The target is an HTH deoR-type domain-containing protein from Pediococcus.

Target sequence: MTFKERQALRKQATIELNLGNIGEYEKLMRKAREANPDYETPLEKFWGSNNVKVVKRRKMVKELVEAGWDKKEIIERCGATDTTIRKDIRILKEIGTIKDKQEIS

Starting antibody Fv, with heavy (HC) and light (LC) chains each numbered sequentially: VH: QITLKESGPTLVKPTQTLTLTCTFSGFSFTTASIEISWIRQPPGKALEWLASIIYRVPPANNPSLKSRLTVTKDTSKNQVVLTMTNMDPVDTATYYCARTYREGGRKSGFDVWGQGTLVTVSS VL: DIQMTQSPSSLSTSVGDRVTITCRASQGVRNALAWYQQKPGKAPKLLIYAASTLQSGVASRFSGSGSGTDFTFTISSLQPEDVATYFCQQYSGLRLTFGQGTKLEIK

A model of the two together, with the target as the first chain:
């Protein structure tokens, strides 16, 4: 399977996600992954997900963290669960999109 | 030389929709470090917070007015817009826009205010 | 909502006197408290934020103290230009609330 064919699968998966077809999204994304397990998409590399709804939330989380918002404030403002925001921050730190600079300073 | 200025109608009839514009200058509204808020003051009464907006973050609205309030921004025009539906005589007030900022994570108070605009709701 | 209660509601005193105004929050707000001065027909002016940090350009006779629920605003020596209404305001969460104000006059 070529790069263009894998990209077509990811594009179709995004269409299915926007239609609410989560099972089909996951199936198509798995098919693209299995065809080249070593390839990491730009969204995965920077945001840890190909799910555009998750990426949009993580972009917002990064903006708030860089502006010095604490986690409680971010949870309240975004209207997401504590677990979701904790996971977002953890993943963004692990992949290096957010630095570990929000300790006391 | 940071400024904010409110503009819009000064007289509104009951049930009509109020649209107010806050035009600002002297700072960039391009980070989550700056927050612009709408605040009103009925004559002789306490200030009441209406809504706040931040770059790339959904607005926060006062829950007691939530269904009536819409806040949007146009960063190319340096503007924040408040829309408030179903106006009533009790909504007669001076309407302000004001800003806060964060520096080193530390949030300020409202350090810059517009001059305010009196909106009268009367038949 | 966090209610802010100021005391007194009005105060009349002499030039040179020390003025003290208190503000009580119905819930803890840490140090997320500001004090404003408002003169008739004018927008509020920020005097103090973070309970005790003096805003740039504000006279040193103004000060604030407290944390949690109980806050105090002080004018060390009242000047004629300090005739105004003074408000506290909490900003510890999404919902911002203001005190009802204290009207300060000179005898």
């Amino acid at each position: 399977m070529t790069f263009k064919e894998r990209q077509a699968l990811r594009k179709q998966a995004t269409i299915e996600l926007n239609l609410g077809n989560i099972g089909e999204y996951e199936k198509l994304m798995r098919k693209a992954r299995e065809a080249n397990p070593d390839y990491e998409t730009p969204l995965e590399k920077f945001w840890g997900s190909n799910n555009v709804k998750v990426v949009k939330r993580r972009k917002m989380v990064k903006e708030l963290v860089e502006a010095g918002w604490d986690k409680k404030e971010i949870i309240e403002r975004c209207g997401a669960t504590d677990t979701t925001i904790r996971k977002d921050i953890r993943i963004l730190k692990e992949i290096g999109t957010i630095k570990d600079k929000q300790e006391i300073s | 030389q940071i400024t904010l200025k409110e503009s819009g109608p000064t007289l509104v009839k009951p049930t009509q929709t109020l649209t107010l514009t806050c035009t600002f200058s002297g700072f960039s509204f391009t980070t989550a470090s700056i927050e612009i808020s709408w605040i009103r003051q009925p004559p002789g009464k306490a200030l009441e917070w209406l809504a706040s907006i931040i770059y790339r973050v959904p607005p926060a609205n006062n829950p007691s007015l939530k269904s009536r309030l819409t806040v949007t921004k146009d960063t190319s025009k340096n503007q924040v817009v408040l829309t408030m539906t179903n106006m009533d005589p009790v909504d007669t007030a001076t309407y302000y826009c004001a800003r806060t900022y964060r520096e080193g994570g530390r949030k300020s108070g409202f350090d810059v205010w517009g001059q305010g605009t009196l909106v009268t709701v009367s038949s | 909502d966090i209610q802010m209660t100021q005391s007194p509601s009005s105060l009349s005193t002499s030039v040179g006197d020390r003025v003290t105004i208190t503000c009580r929050a119905s819930q803890g707000v840490r140090n997320a408290l500001a004090w404003y001065q408002q003169k008739p027909g004018k927008a509020p002016k920020l005097l103090i934020y973070a309970a005790s940090t003096l805003q740039s350009g504000v006279a040193s006779r103004f000060s604030g103290s407290g944390s949690g629920t109980d806050f105090t605003f002080t004018i060390s020596s009242l000047q004629p230009e300090d005739v105004a209404t003074y408000f506290c305001q909490q900003y510890s969460g999404l919902r911002l609330t203001f005190g009802q104000g204290t009207k300060l006059e000179i005898k």

Every structure and every verdict on binding here was computed, not measured.

## Design 1: LC Gly93

LC p.Gly93Tyr left predicted binding about level with the starting Fv, which stayed the reference. In CDR-L3, glycine had only grazed target Glu76. Tyrosine rested against target Lys72 instead, and LC Ser92 gained a backbone hydrogen bond to that lysine, but these contacts brought no net benefit.

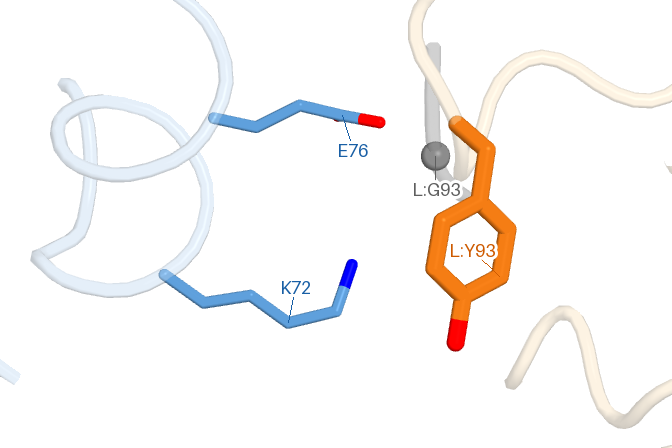
LC p.Gly93Tyr near target Lys72 and Glu76, with the old residue in gray, the new one in orange and target residues in blue. These views use one predicted model apiece and draw its polar contacts as dashes; the text goes by what most predictions agree on, which may be fewer bonds.

## Design 2: HC Ile53

HC p.Ile53Leu was expected to bind much like the reference and was not kept. This CDR-H2 isoleucine had just brushed target Arg77, and leucine made no lasting contact, so there was probably little to lose.

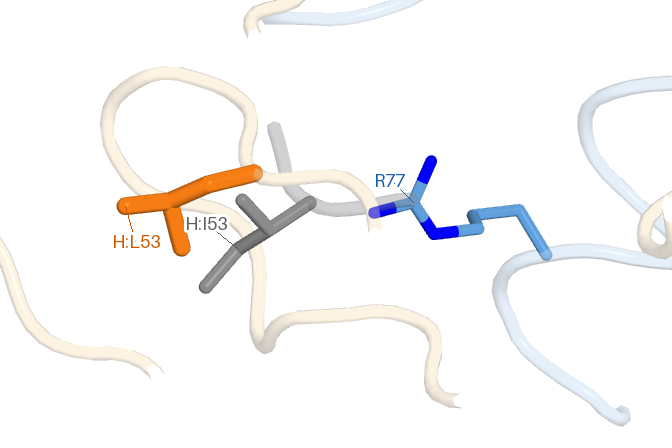
HC p.Ile53Leu beside target Arg77.

## Design 3: HC Ser33 and Ala60

HC p.Ser33Gly + p.Ala60Asn gave what was expected to be a stronger binder, and it became the reference. Position 33, in CDR-H1, stayed in faint contact with target Ala67, while Asn60, in CDR-H2, touched target Arg77 less than alanine had.

The larger changes lay elsewhere. HC Ala32 lost its packing on target Glu63 and Leu64 and its backbone hydrogen bond to target Trp69. In exchange, HC Val57 reached target Glu63, LC Arg30 formed a salt bridge with target Asp70, and LC Leu94 gained a backbone hydrogen bond to target Glu76. Glycine's flexibility may have let the loops resettle, though this design alone could not separate the two mutations.

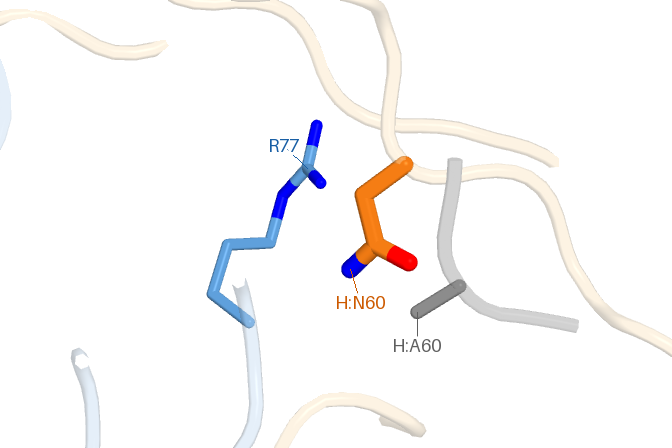
HC p.Ala60Asn beside target Arg77.

## Design 4: HC Ala32

With HC p.Ala32Trp, the Fv was expected to be a weaker binder, and the mutation was dropped. Alanine had lightly touched target Glu66 and Ala67. The variant could not be placed reliably on the target, so crowding by the large indole ring is only a plausible explanation.

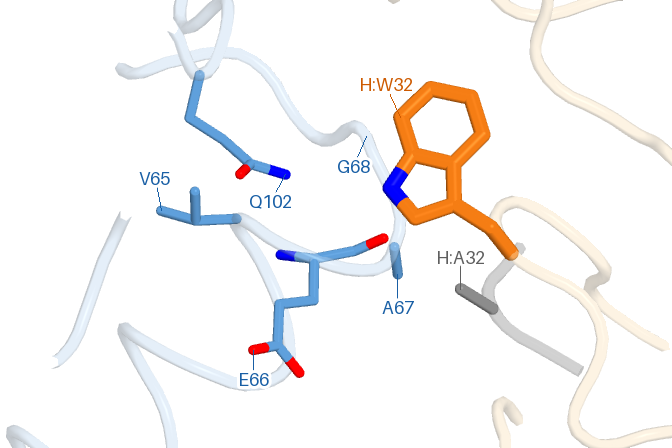
HC p.Ala32Trp with target Val65, Glu66, Ala67, Gly68 and Gln102.

## Design 5: LC Ala32

LC p.Ala32Lys was predicted to strengthen binding and joined the reference. Neither residue at this CDR-L1 position held a steady contact with the target, so the contacts did not explain the gain. Longer-range attraction to the target's acidic residues is one possibility.

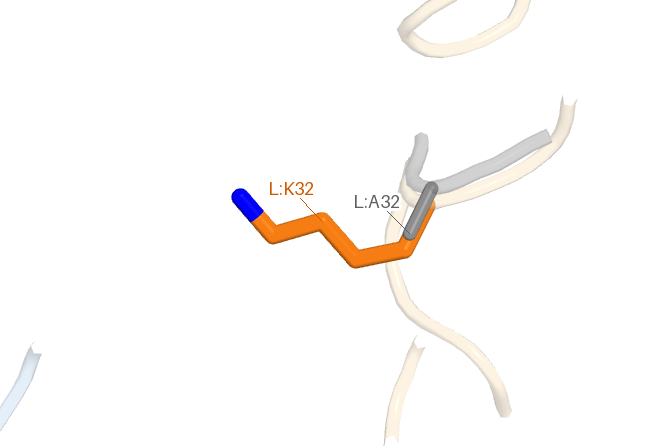
LC p.Ala32Lys, with no target residue close enough to draw.

## Design 6: HC Ile54 and Pro59

Expected binding hardly moved with HC p.Ile54Leu + p.Pro59Glu, and neither CDR-H2 mutation was kept. Ile54 had skimmed target Leu64, Ala67 and Trp69, whereas leucine settled against Trp69. Glu59 stayed at the fringe of target Arg77, as proline had, and formed no salt bridge despite its complementary charge.

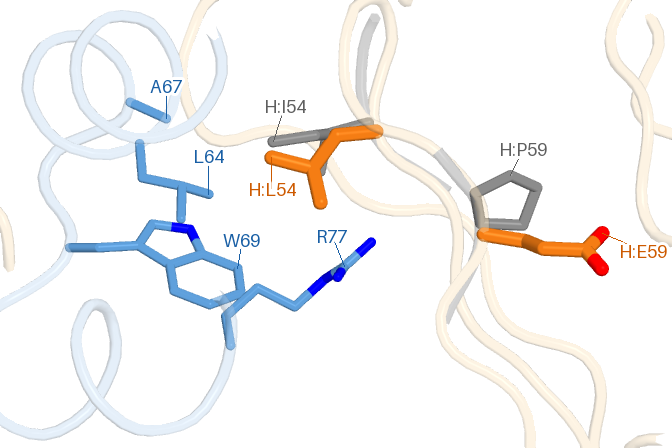
HC p.Ile54Leu + p.Pro59Glu with target Leu64, Ala67, Trp69 and Arg77.

## Design 7: HC Arg102 and LC Leu94

HC p.Arg102Lys + LC p.Leu94Tyr was expected to be a far weaker binder and was discarded. In CDR-H3, Arg102 had lain against target Gly68 and Trp69 while forming a salt bridge with target Glu73. In CDR-L3, Leu94 had packed against target Glu76 and Arg77, with a backbone hydrogen bond to the former.

No trustworthy model of the new complex emerged. Lysine keeps the charge but lacks arginine's flat guanidinium group, and tyrosine needs more room than leucine. Either mutation, or both, could have been responsible.

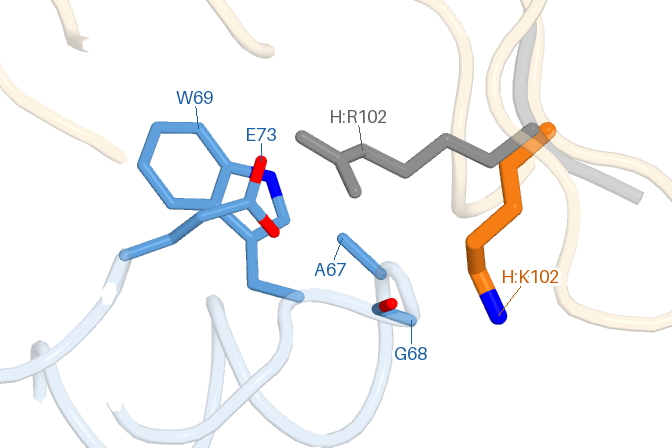
HC p.Arg102Lys laid onto the earlier design's pose, with target Ala67, Gly68, Trp69 and Glu73.

## Design 8: HC Arg102

HC p.Arg102Tyr made predicted binding much weaker, so arginine stayed. Tyrosine leaned on target Ala67 and Gly68, giving up both the Trp69 contact and the Glu73 salt bridge. The binding pose shifted: HC Ile54 now met target Ala67 and Trp69, and LC Gly93 made a backbone hydrogen bond to target Glu73. These additions did not compensate, suggesting that arginine's combination of reach, flat surface and positive charge mattered.

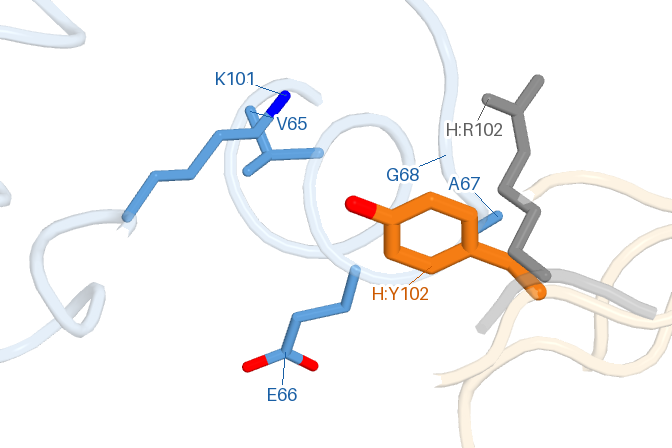
HC p.Arg102Tyr with the old binder laid onto the new pose, near target Val65, Glu66, Ala67, Gly68 and Lys101.

## Design 9: HC Ala32

HC p.Ala32Val was expected to be neither stronger nor weaker, and the reference stood. Valine made the same glancing contacts as alanine with target Glu66 and Ala67. The position apparently had room for a modest increase in size, though not for tryptophan.

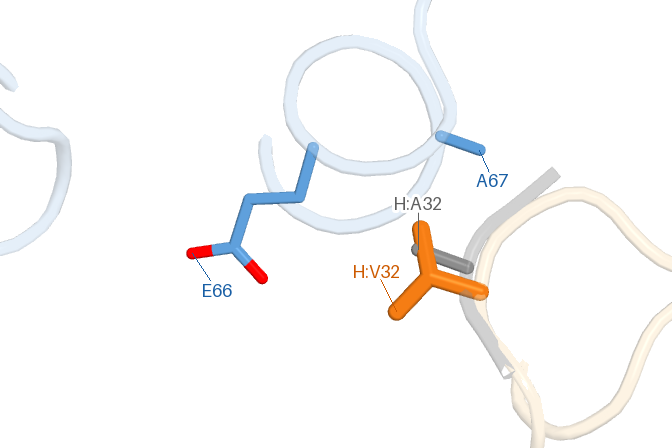
HC p.Ala32Val beside target Glu66 and Ala67.

## Design 10: HC Arg56

HC p.Arg56His produced a weaker predicted binder and was set aside. Like arginine, histidine at this CDR-H2 position lay against target Glu63, and it added a backbone hydrogen bond there. HC Ala32 also gained packing on target Glu66 and Ala67, as did HC Ile54 on target Glu63.

However, HC Arg102 lost its packing on target Gly68, and the salt bridge from LC Arg30 to target Asp70 broke. Those losses, or having a mostly neutral side chain beside a glutamate, may have outweighed the gains.

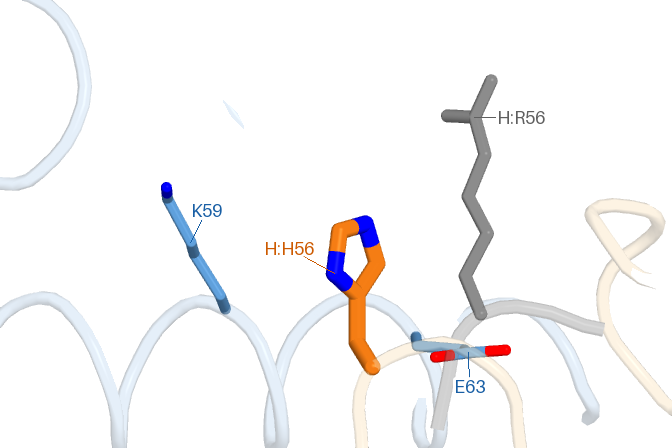
HC p.Arg56His near target Lys59 and Glu63.

## Design 11: HC Gly33

Restoring serine through HC p.Gly33Ser was expected to weaken binding, so glycine was retained. Both residues only grazed target Ala67. With serine, HC Ala32 recovered its original contacts with target Glu63, Leu64 and Trp69, while HC Arg102 stopped packing against target Gly68. This reversal isolated one mutation from design 3 and indicated that Gly33 contributed, probably through the way the loop sat.

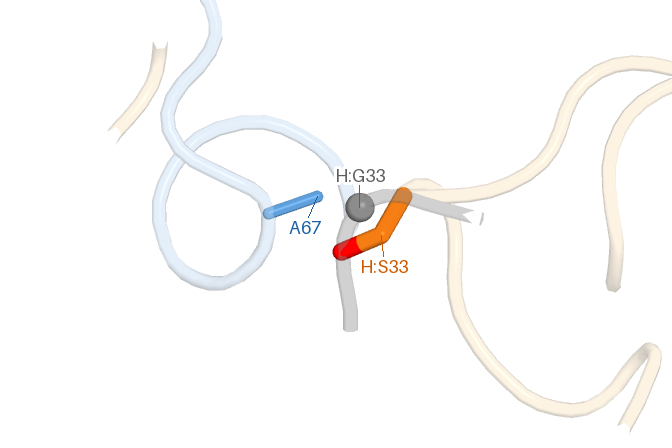
HC p.Gly33Ser beside target Ala67.

## Design 12: HC Phe29

HC p.Phe29Leu made no appreciable difference to modelled binding and was not adopted. Neither side chain at this CDR-H1 position engaged the target consistently, which fits the neutral result.

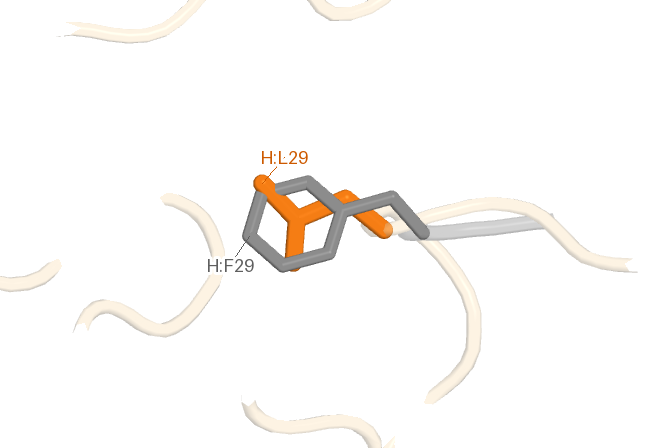
HC p.Phe29Leu, with no target residue within drawing range.

## Design 13: HC Pro58

The HC p.Pro58Glu variant was expected to match the reference, which was kept. Glutamate lost proline's packing against target Met60 but preserved the backbone hydrogen bond from CDR-H2 to target Arg77. The methionine contact therefore looked dispensable at this position.

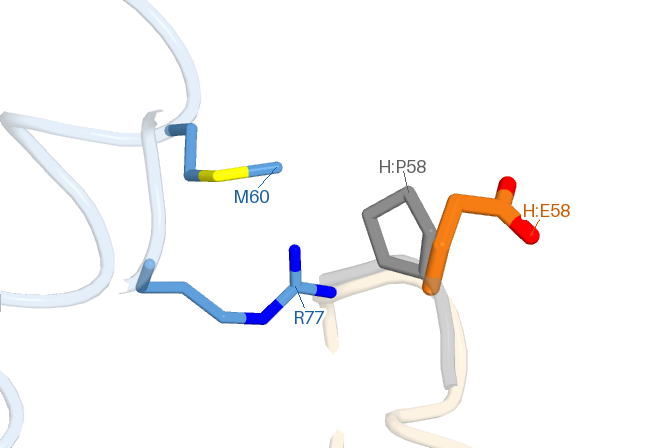
HC p.Pro58Glu with target Met60 and Arg77.

## Design 14: HC Pro59

HC p.Pro59Gln was expected to be a weaker binder and went no further. Both residues made only marginal contact with target Arg77, leaving the decline unexplained. Loss of proline's rigidity would be an incomplete answer, since glutamate had been tolerated here alongside HC Leu54 in design 6.

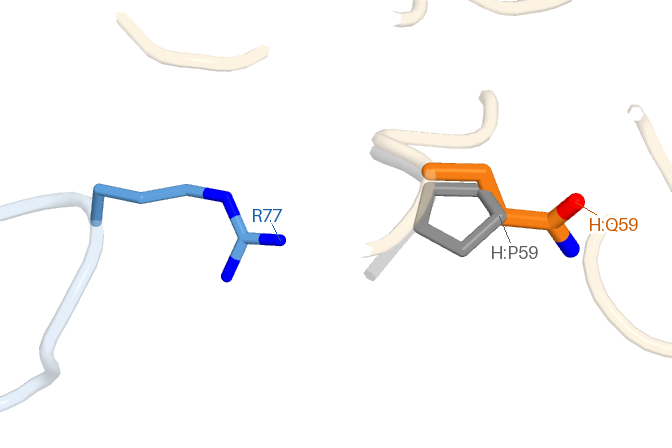
HC p.Pro59Gln beside target Arg77.

## Design 15: HC Gly33 and Gly105

Predicted binding weakened with HC p.Gly33Arg + p.Gly105Ala, and both glycines stayed. Arg33 pressed more closely on target Ala67, while Ala105, in CDR-H3, kept a slight contact with target Gly68 and also brushed target Ser105. HC Ile54 gained packing on target Trp69.

As in design 11, HC Ala32 regained its contact with target Glu63 and its backbone hydrogen bond to target Trp69, and HC Arg102 lost its packing on target Gly68. The resemblance hints at a cost for adding a side chain at position 33, but Ala105 could also have contributed.

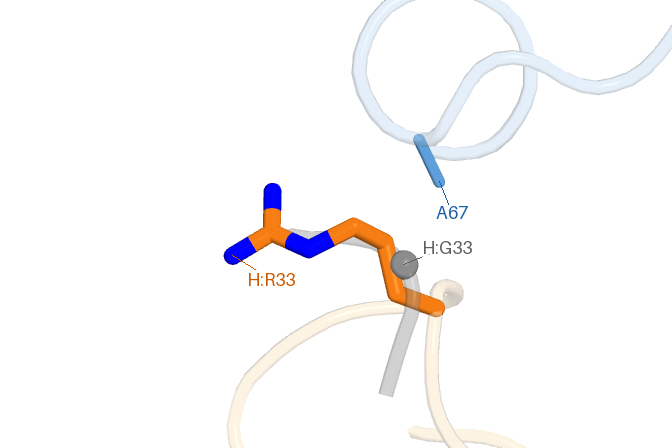
HC p.Gly33Arg beside target Ala67.

## Design 16: HC Pro58

HC p.Pro58Ala was expected to bind about as well as the reference and did not replace it. Again the packing on target Met60 disappeared and the backbone hydrogen bond to target Arg77 survived, while LC Leu94 picked up target Trp69. With proline, glutamate and alanine all comparable, the backbone seemed to matter more than the side chain.

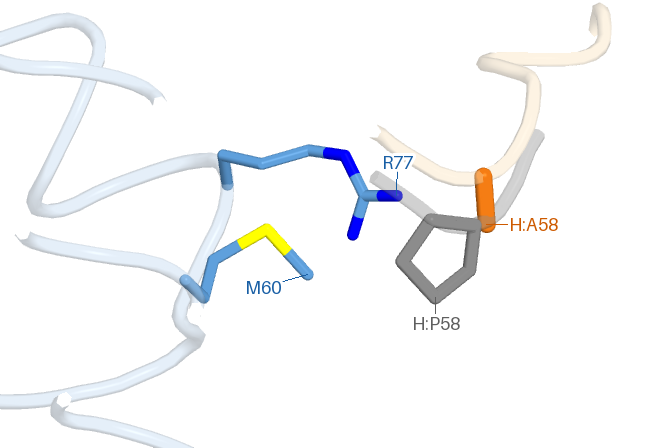
HC p.Pro58Ala with target Met60 and Arg77.

## Design 17: LC Gly93

With LC p.Gly93Ser, the Fv was expected to be a far stronger binder, and it became the reference. Where glycine had scarcely reached target Glu76, serine formed a hydrogen bond. LC Ser92 also gained a hydrogen bond to target Lys72, and HC Ile54 and Asn60 packed against target Trp69 and Arg77, respectively, although HC Pro58 lost its packing on target Met60.

A short hydroxyl side chain suits a nearby carboxylate. Tyrosine had brought no gain here in the starting Fv, perhaps because it carries its hydroxyl too far from the backbone.

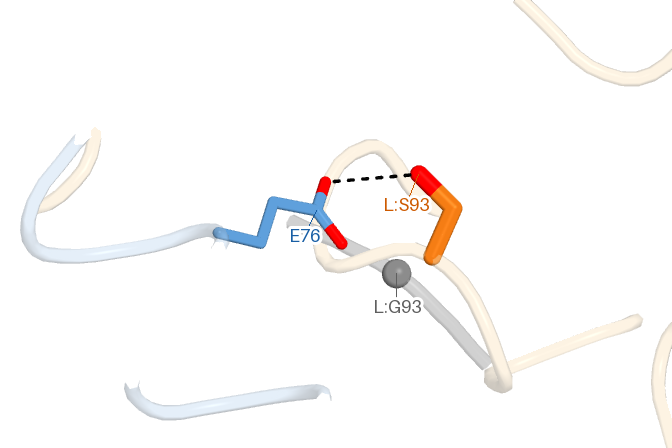
LC p.Gly93Ser beside target Glu76.

## Design 18: HC Asn60 and LC Ser92

HC p.Asn60Asp + LC p.Ser92Asp left expected binding essentially unchanged, and the pair was not kept. HC Asp60 lay against target Arg77 as asparagine had, and LC Asp92 replaced the hydrogen bond to target Lys72 with a salt bridge. The cost of stripping water from the new charges may have cancelled their attraction.

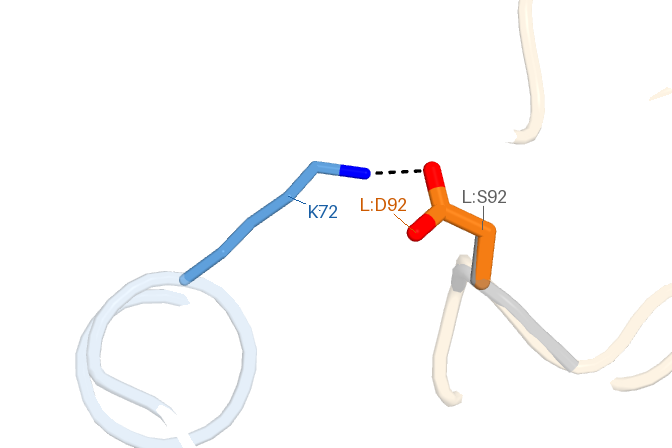
LC p.Ser92Asp beside target Lys72.

## What the predictions favor

The best overall was design 17, carrying HC p.Ser33Gly + p.Ala60Asn and LC p.Ala32Lys + p.Gly93Ser. It was expected to be a far stronger binder than the starting Fv, with moderate confidence in its modelled interface.

Its sequence: VH: QITLKESGPTLVKPTQTLTLTCTFSGFSFTTAGIEISWIRQPPGKALEWLASIIYRVPPNNNPSLKSRLTVTKDTSKNQVVLTMTNMDPVDTATYYCARTYREGGRKSGFDVWGQGTLVTVSS VL: DIQMTQSPSSLSTSVGDRVTITCRASQGVRNKLAWYQQKPGKAPKLLIYAASTLQSGVASRFSGSGSGTDFTFTISSLQPEDVATYFCQQYSSLRLTFGQGTKLEIK

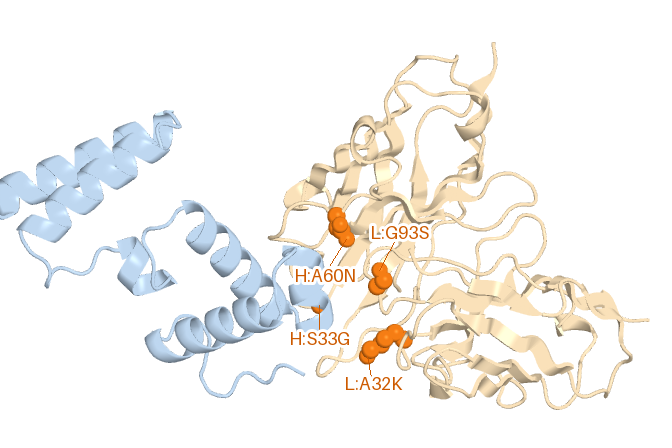
The whole final complex, with the target in pale blue, the binder in pale orange and side chains that differ from the start as orange spheres.

The predictions favor a binder that covers the target's Gly68–Asp70 loop and the helices on either side. At the centre they favor arginine at HC 102, lying against target Gly68 and Trp69 and pairing with Glu73. In CDR-H2, aliphatic HC Ile54 meets target Trp69, HC Val57 covers target Met60, Glu63 and Leu64, and HC Arg56 lies along target Glu63. Target Arg77 takes a backbone hydrogen bond from HC 58 and packing from HC Asn60.

On the light chain, the favored arrangement has Arg30 paired with target Asp70, a small polar residue at 92 for target Lys72, serine at 93 for target Glu76, and Leu94 spanning target Trp69, Glu73, Glu76 and Arg77. Glycine at HC 33 and lysine at LC 32 are preferred despite little or no direct contact.

The predictions argue against replacing HC Arg102, adding a side chain at HC 33, or placing tryptophan at HC 32, histidine at HC 56 or glutamine at HC 59. Tyrosine at LC 94 remains suspect, though it was never tried alone.